The starting design is a 75-residue minibinder in which a loop joins the first helix to the second. It has no reliably predicted position on its target, a nuclear transport factor 2 family protein from Actinomycetes.

Target sequence: MVIGSATDVAARFACADVVRASFQLIDDGHAAQAAGLYTVDGTLTLSDATKQVGDVTLRGADLHGAMLEREAAARTTVHVLTPSAFRLTGPDVAESDCHLQLYVLGDDRSASPRPRALSQVRDVLARGADGAWRISARRITILAGSR

Starting binder sequence: MSEKERKIEELKREGFPLLGQYMQIIQFGSKYDDDFELWDLYDEVERVYSNAEKYSEEELDRAIELVEEAERIQR

Backbone model:
Amino acid sequence: MVIGSATDVAARFACADVVRASFQLIDDGHAAQAAGLYTVDGTLTLSDATKQVGDVTLRGADLHGAMLEREAAARTTVHVLTPSAFRLTGPDVAESDCHLQLYVLGDDRSASPRPRALSQVRDVLARGADGAWRISARRITILAGSR
Amino acid sequence: MSEKERKIEELKREGFPLLGQYMQIIQFGSKYDDDFELWDLYDEVERVYSNAEKYSEEELDRAIELVEEAERIQR
């Protein structure tokens, strides 16, 4: 895809930074701060394409609570993201689509790592009046996984 | 609504929050990552949730008991 105007390039980088930061904060032990990268009404939907289970959608206090619980876990994780397929869908609205591998690191760092899950991350991002891009809707779909 | 249909609805309503926790653990990690008994229990809750429509009433009774025990253990 041909990159358009300088504004489109800036939006692409800002959105990519938000998507990356939203997972990096979790891995750095600041998962509660990741909730601040969502809009006020922003949603996180968790889906599992490998199972016959309905989706779970978190927002507001439930989203913040899930991030607090993760932060308290003191687990070492690494979220590895592909570059996003990015598209402006309006002057202040964008979509990002990437793949994600989650690794949970144990005490034995010599063991061969394998991802807990391979997932798709589909985000809608919105630019607020303050000029900041935030996640207004995120869907993470498990495509394949192991324990 | 039939008694069987009510039991299917009960099983799913009670099991769904546990499966939400399970999906969060899979995607983000948690303090429960090393609790293999809890992981096994979530696997069983997922199994009964996904197969609820196929069960007899007696099987649904046992599945509901399993989900209710999982809720007590998780607390």
């Amino acid at each position: 895809m041909v990159i358009g105007s300088a504004t489109d390039v800036a939006a692409r980088f800002a959105c990519a930074d938000v998507v990356r930061a939203s997972f990096q904060l979790i891995d750095d032990g600041h998962a509660a701060q990741a909730a601040g990268l969502y809009t006020v009404d922003g949603t996180l939907t968790l889906s599992d394409a490998t199972k016959q289970v309905g989706d779970v959608t978190l927002r507001g206090a439930d989203l913040h609570g899930a991030m607090l619980e993760r932060e308290a876990a003191a687990r070492t994780t690494v979220h590895v993201l592909t570059p996003s397929a990015f598209r402006l869908t309006g002057p202040d609205v964008a979509e990002s689509d990437c793949h994600l591998q989650l690794y949970v690191l144990g005490d034995d760092r010599s063991a061969s790592p394998r991802p807990r899950a391979l997932s798709q991350v589909r985000d809608v991002l919105a630019r607020g009046a303050d000029g900041a891009w935030r996640i207004s809707a995120r869907r993470i779909t498990i495509l394949a996984g192991s324990r | 609504m039939s008694e069987k249909e009510r039991k299917i609805e009960e099983l799913k309503r009670e099991g769904f929050p546990l499966l939400g926790q399970y999906m969060q653990i899979i995607q983000f990690g948690s303090k429960y990552d090393d609790d293999f008994e809890l992981w096994d229990l979530y696997d069983e809750v997922e199994r009964v949730y996904s197969n609820a429509e196929k069960y007899s009433e007696e099987e649904l009774d046992r599945a509901i008991e399993l989900v209710e025990e999982a809720e007590r253990i998780q607390r």

All structures and shifts in binding here come from a model that evaluates predicted interfaces, and none is measured. Each mutant of the binder is made from, and compared with, the best design so far, called the reference.

## K31P

What happens when K31P puts a proline in the binder's loop? The change is computed to be unfavorable. Proline restricts the backbone and removes lysine's charge, but neither version docks reliably, so contacts cannot explain the result.

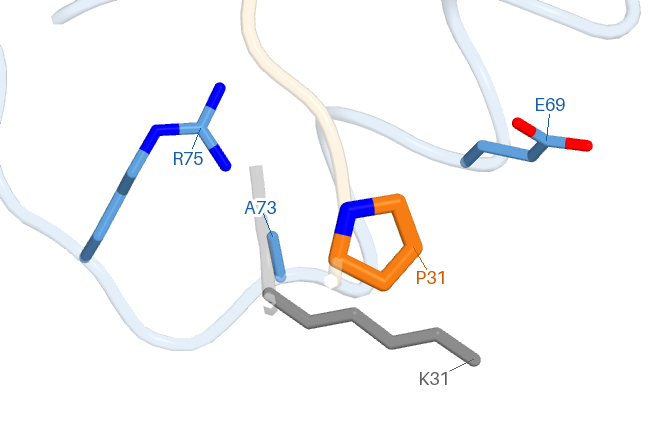
K31P, with the old side chain in gray, the new one in orange, and target residues E69, A73 and R75 in blue. Here and below, any dashes link polar atoms that lie close in one sampled model; the discussion ignores those that don't recur across predictions.

## S30Y and F36Q

How does the binder fare with S30Y in the loop and F36Q in helix 2? This mutant is inferior by the score. One site gains an aromatic ring and the other loses one, but without a dependable pose or separate tests, neither can take the blame.

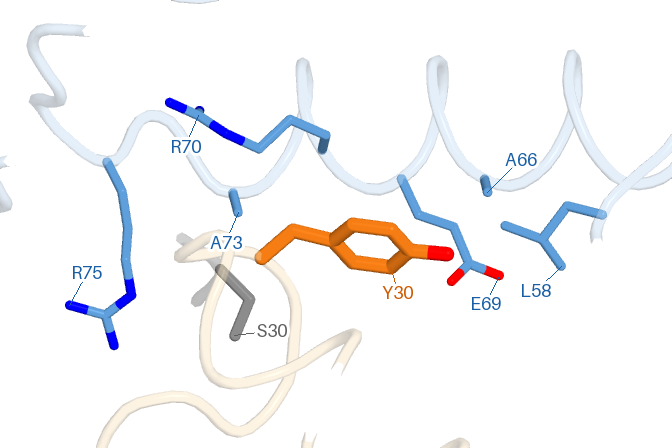
S30Y with target residues including A66, E69, R70 and R75.

## E46D

Does shortening an acid in helix 2, through E46D, make a difference? It is predicted to destabilize the complex. Aspartate keeps the charge with less reach, though the binder's placement is too uncertain to identify a lost contact.

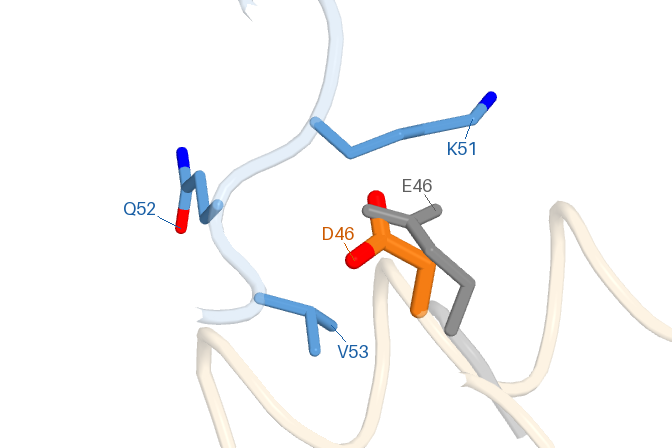
E46D beside target K51, Q52 and V53.

## L19Y and D43S

What about L19Y in helix 1 together with D43S in helix 2? The pair is computed to be unfavorable. It adds bulk to one helix and takes a negative charge from the other, and with docking still unresolved, the cause stays open.

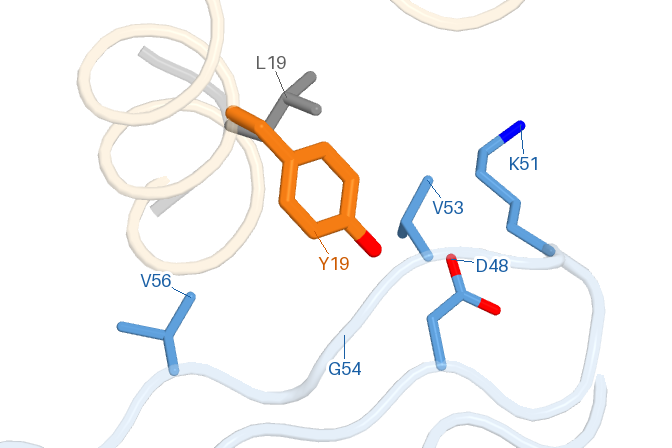
L19Y with target D48, K51, V53, G54 and V56.

## D33L

What does D33L do by trading a loop acid for a hydrophobic side chain? The mutant is inferior by the score. Again there are no trustworthy contacts to compare, and the starting design remains the reference.

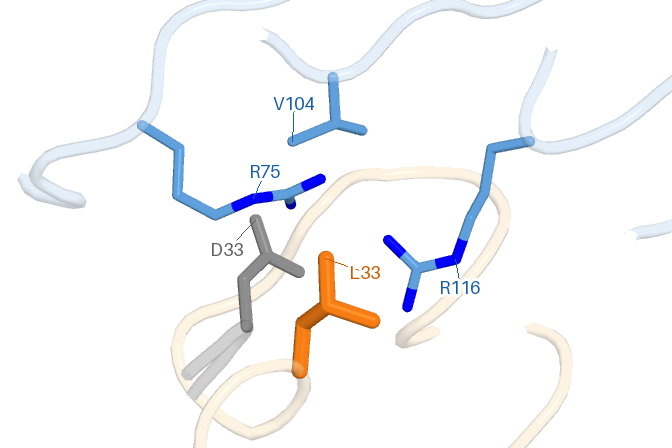
D33L near target R75, V104 and R116.

## Q21K

How does the complex respond when Q21K adds a positive charge to helix 1? The change is predicted to stabilize it. The previously unplaced binder now takes a defined position, with its K21 forming a salt bridge to target E69. That attraction may help it settle at this stage. Q21K is carried forward.

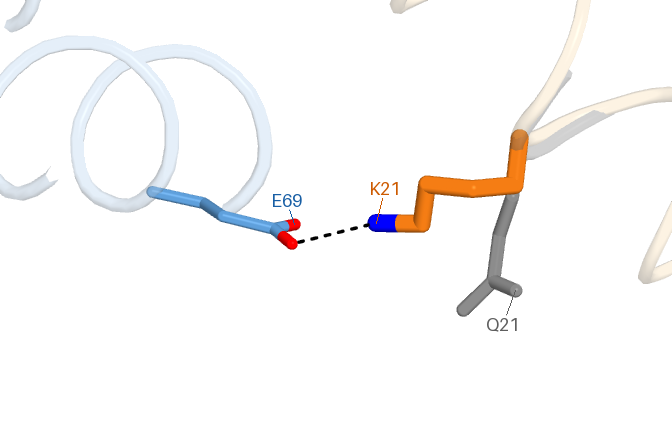
Q21K and target E69.

## Q24I and I25S

What follows from the neighboring helix 1 changes Q24I and I25S? Together they are computed to be favorable, and both join the reference. Binder I24 rests against target L46 and L58, as the glutamine does, and S25 keeps the backbone hydrogen bond to target R116. Elsewhere, binder F28 gains contact with target L46, and binder S50 with target Q52. Isoleucine plausibly suits the leucines better than a polar amide, although neither change is tested alone.

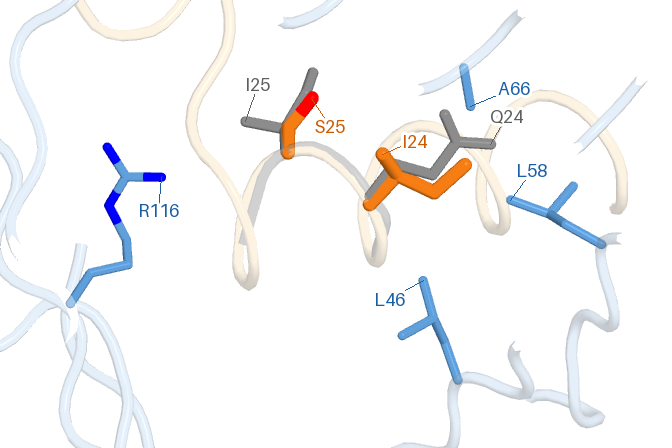
Q24I and I25S among target L46, L58, A66 and R116.

## F28T

What is the effect of F28T, at the end of helix 1? It is predicted to destabilize the complex greatly. Binder F28 nestles among target F23, I26, L44, L46 and I140. Threonine retains the backbone hydrogen bond to target R70 but leans on that residue instead of the hydrophobic cluster, probably being too small and polar to fill it. The hydrogen bonds from binder S25 to target R116 and binder Q27 to target S119 also disappear.

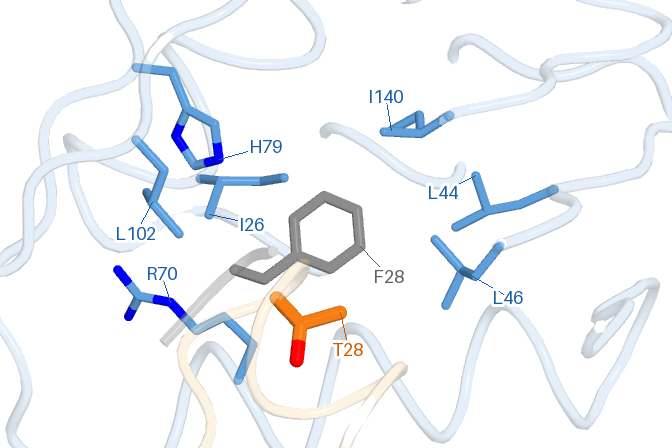
F28T with target residues including I26, L44, L46, R70 and I140.

## M23L

Does M23L, one hydrophobic residue for another in helix 1, matter? The mutant is inferior by the score. Both side chains meet target L46 and V56, but leucine exchanges target S47 for V53. Binder F16 also loses target G54, while binder Y22 and E46 gain contacts. Flexible, unbranched methionine may simply follow this surface better.

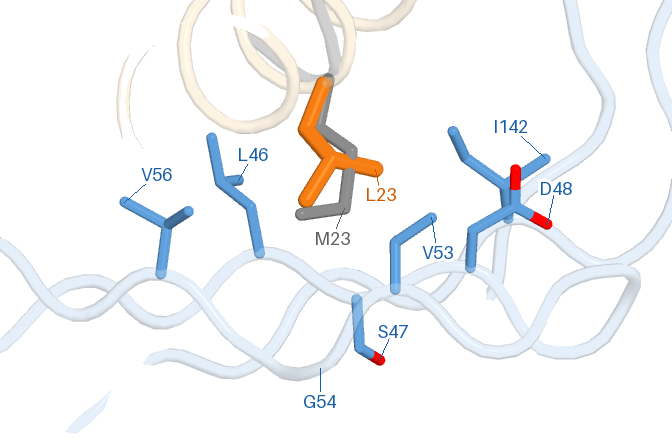
M23L facing target residues including L46, S47, V53 and V56.

## G29E

What if G29E gives the first loop residue a charged side chain? This is computed to be highly unfavorable. Glycine only grazes target R70, T77 and L102, yet with glutamate the binder can no longer be placed reliably. There may be no room for a side chain, or the turn may need glycine's backbone freedom.

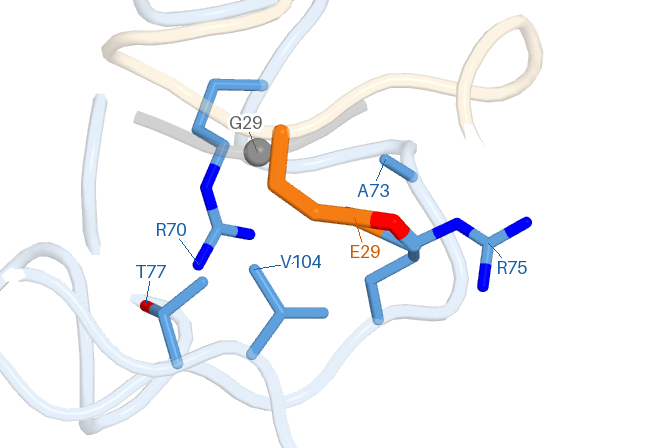
G29E with target R70, A73, R75, T77 and V104.

## F28L

How does F28L, which replaces the ring but stays hydrophobic, compare? It is far inferior by the score. Leucine keeps the backbone bond to target R70 but lies against target A66, M67 and R70, away from phenylalanine's cluster. Binder K31 and D33 also lose contacts with target R75. Taken with the threonine result, this suggests the site needs the ring's size and shape as well as its hydrophobicity.

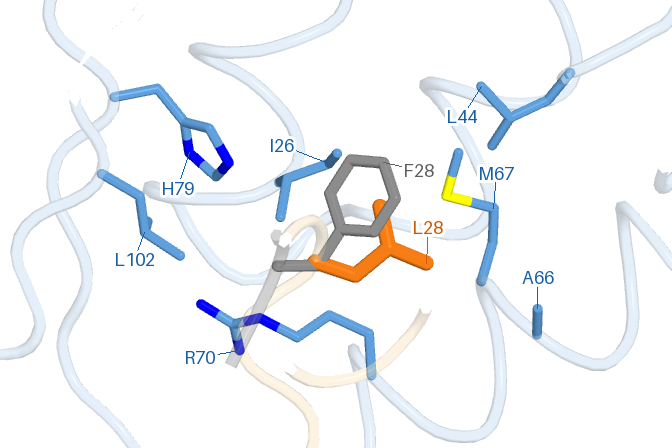
F28L with target residues including I26, L44, A66, M67 and R70.

## K21F and I26L

Where do K21F and I26L, both in helix 1, leave the design? The pair is computed to be roughly neutral, and the reference stays. Binder K21 has no persistent partner in this reference, and F21 merely brushes target E69, so the earlier salt bridge seems dispensable by now. Binder L26 keeps target I142 and adds R116, while binder M23 and I24 lose target L46 and L58, respectively. Gains and losses may cancel.

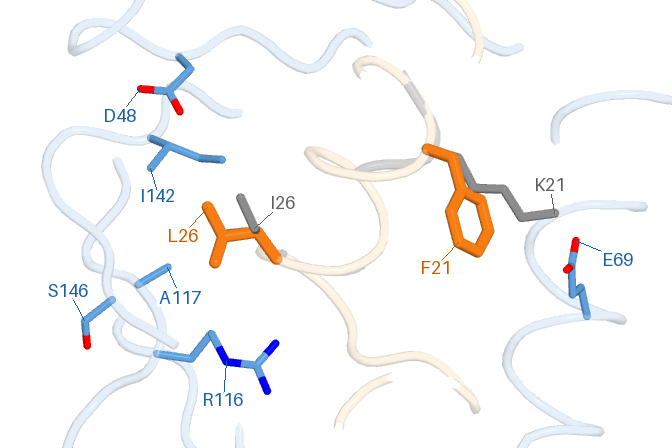
K21F and I26L with target residues including E69, R116 and I142.

## G20Y

What comes of G20Y, which places a large ring in helix 1? The change is predicted to destabilize the complex severely. Glycine makes only glancing contact with target V56, whereas tyrosine presses on V56 and L58. However, binder F16 loses target G54, binder I24 loses target L58, and binder S30 loses its backbone bond to target R75. The bulk probably keeps the helix from seating properly.

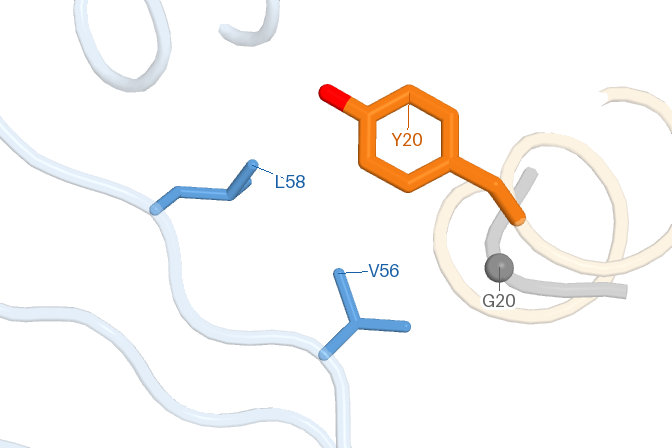
G20Y next to target V56 and L58.

## F36E

What happens when F36E swaps a ring in helix 2 for an acid? This mutant is far superior by the score and becomes the reference. Phenylalanine has no lasting target contact, while glutamate forms a salt bridge with target R147. Packing along helix 1 also shifts, gaining target K51 and D48 and losing G54 and L58. The likeliest benefit is that an idle hydrophobic group gives way to a complementary charge.

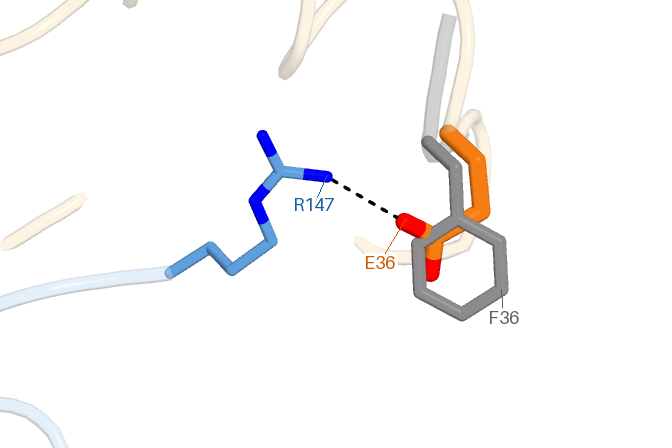
F36E and target R147.

## S30R and Y49L

How do S30R in the loop and Y49L in helix 2 perform together? They are computed to be very unfavorable. Binder R30 keeps the backbone bond to target R75, adding a salt bridge to target E69 and a hydrogen bond to the backbone of target A66. But L49 gives up tyrosine's contact with target V53, and helix 1 loses contacts through F16, M23 and S25. Either change could be responsible, and the new polar bonds evidently do not compensate.

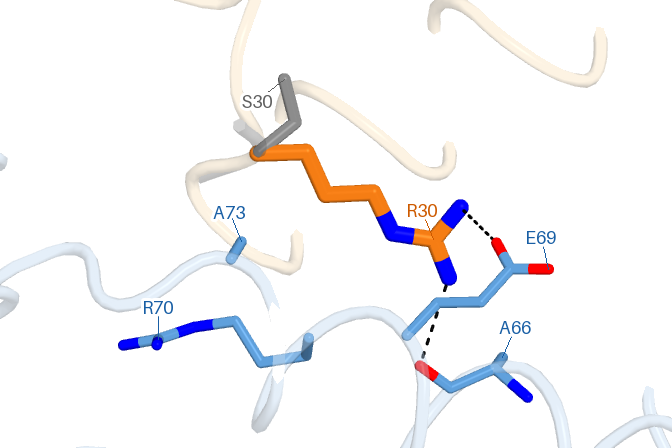
S30R with target A66, E69, R70 and A73.

## E36G

What does removing a helix 2 side chain through E36G do? It is predicted to destabilize the complex. The salt bridge to target R147 dwindles to a faint contact, and binder F16 leaves target V53. This supports a role for the negative charge, although glycine may also loosen the helix.

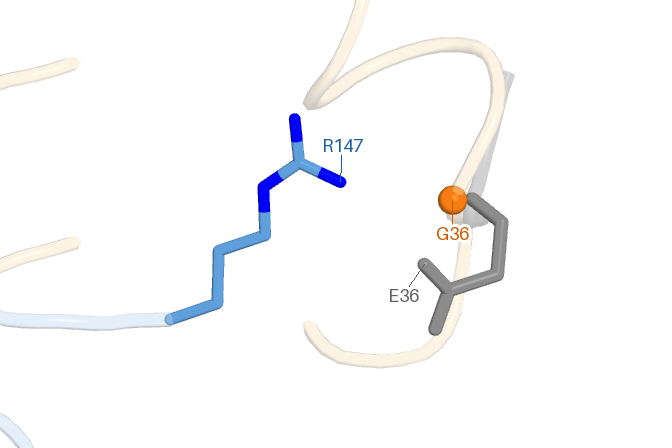
E36G beside target R147.

## Q27F

How does Q27F, an aromatic ring in place of a helix 1 amide, turn out? The mutant is far inferior by the score. Both residues lie against target L46 and I140, but phenylalanine loses the hydrogen bond to target S119 and the backbone bond to target H79. Neighboring binder F28 also moves off target I140 toward M67 and R70. Glutamine appears to satisfy polar partners within an otherwise oily site, which the ring cannot do.

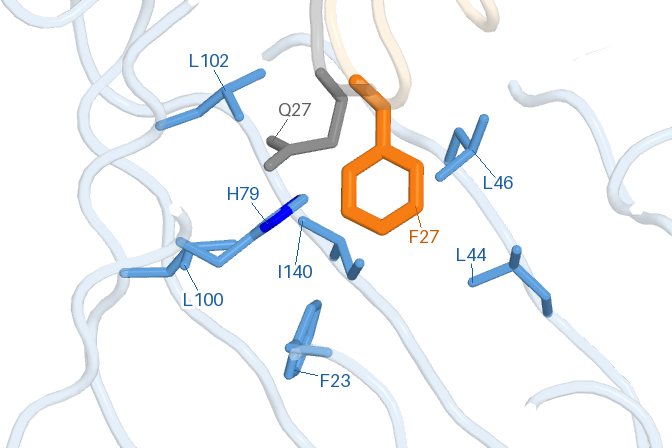
Q27F with target residues including L44, L46, H79 and I140.

## What the target wants

The best design overall is the F36E mutant, which also carries Q21K, Q24I and I25S. It is far superior to the start by the score, and its interface is predicted with confidence.

Final binder sequence: MSEKERKIEELKREGFPLLGKYMISIQFGSKYDDDEELWDLYDEVERVYSNAEKYSEEELDRAIELVEEAERIQR

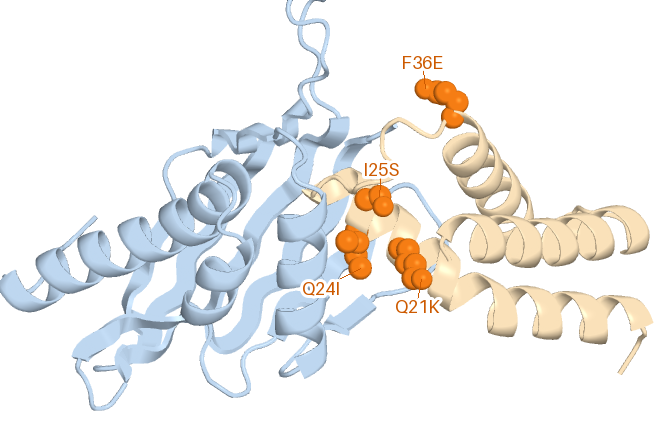
The whole final complex, with the target in pale blue, the binder in pale orange, and side chains that differ from the start as orange spheres.

The predictions favor a first helix that lays hydrophobic side chains along the target's strands, with binder F16 on target V53 and V56, and binder M23 and I24 on target L46. Methionine is preferred to leucine at binder position 23. At the helix end, they favor phenylalanine at 28, reaching target I26, L44 and I140, and glutamine at 27, hydrogen bonding to target H79 and S119. Glycine is favored at binder positions 20 and 29, where space appears limited.

Beyond that helix, the modelled interface pairs acids with the target's arginines. Binder D33 and D34 engage target R75, which the loop backbone also holds, and binder E36, D40 and D43 surround target R147, with the clearest evidence for E36. Further along helix 2, binder Y49 and S50 cover target V53 and Q52.

The predictions argue against shrinking binder F28, making Q27 aromatic, putting large side chains on either glycine, or stripping the charge from E36. They also favor preserving this seating over adding local contacts that disturb it.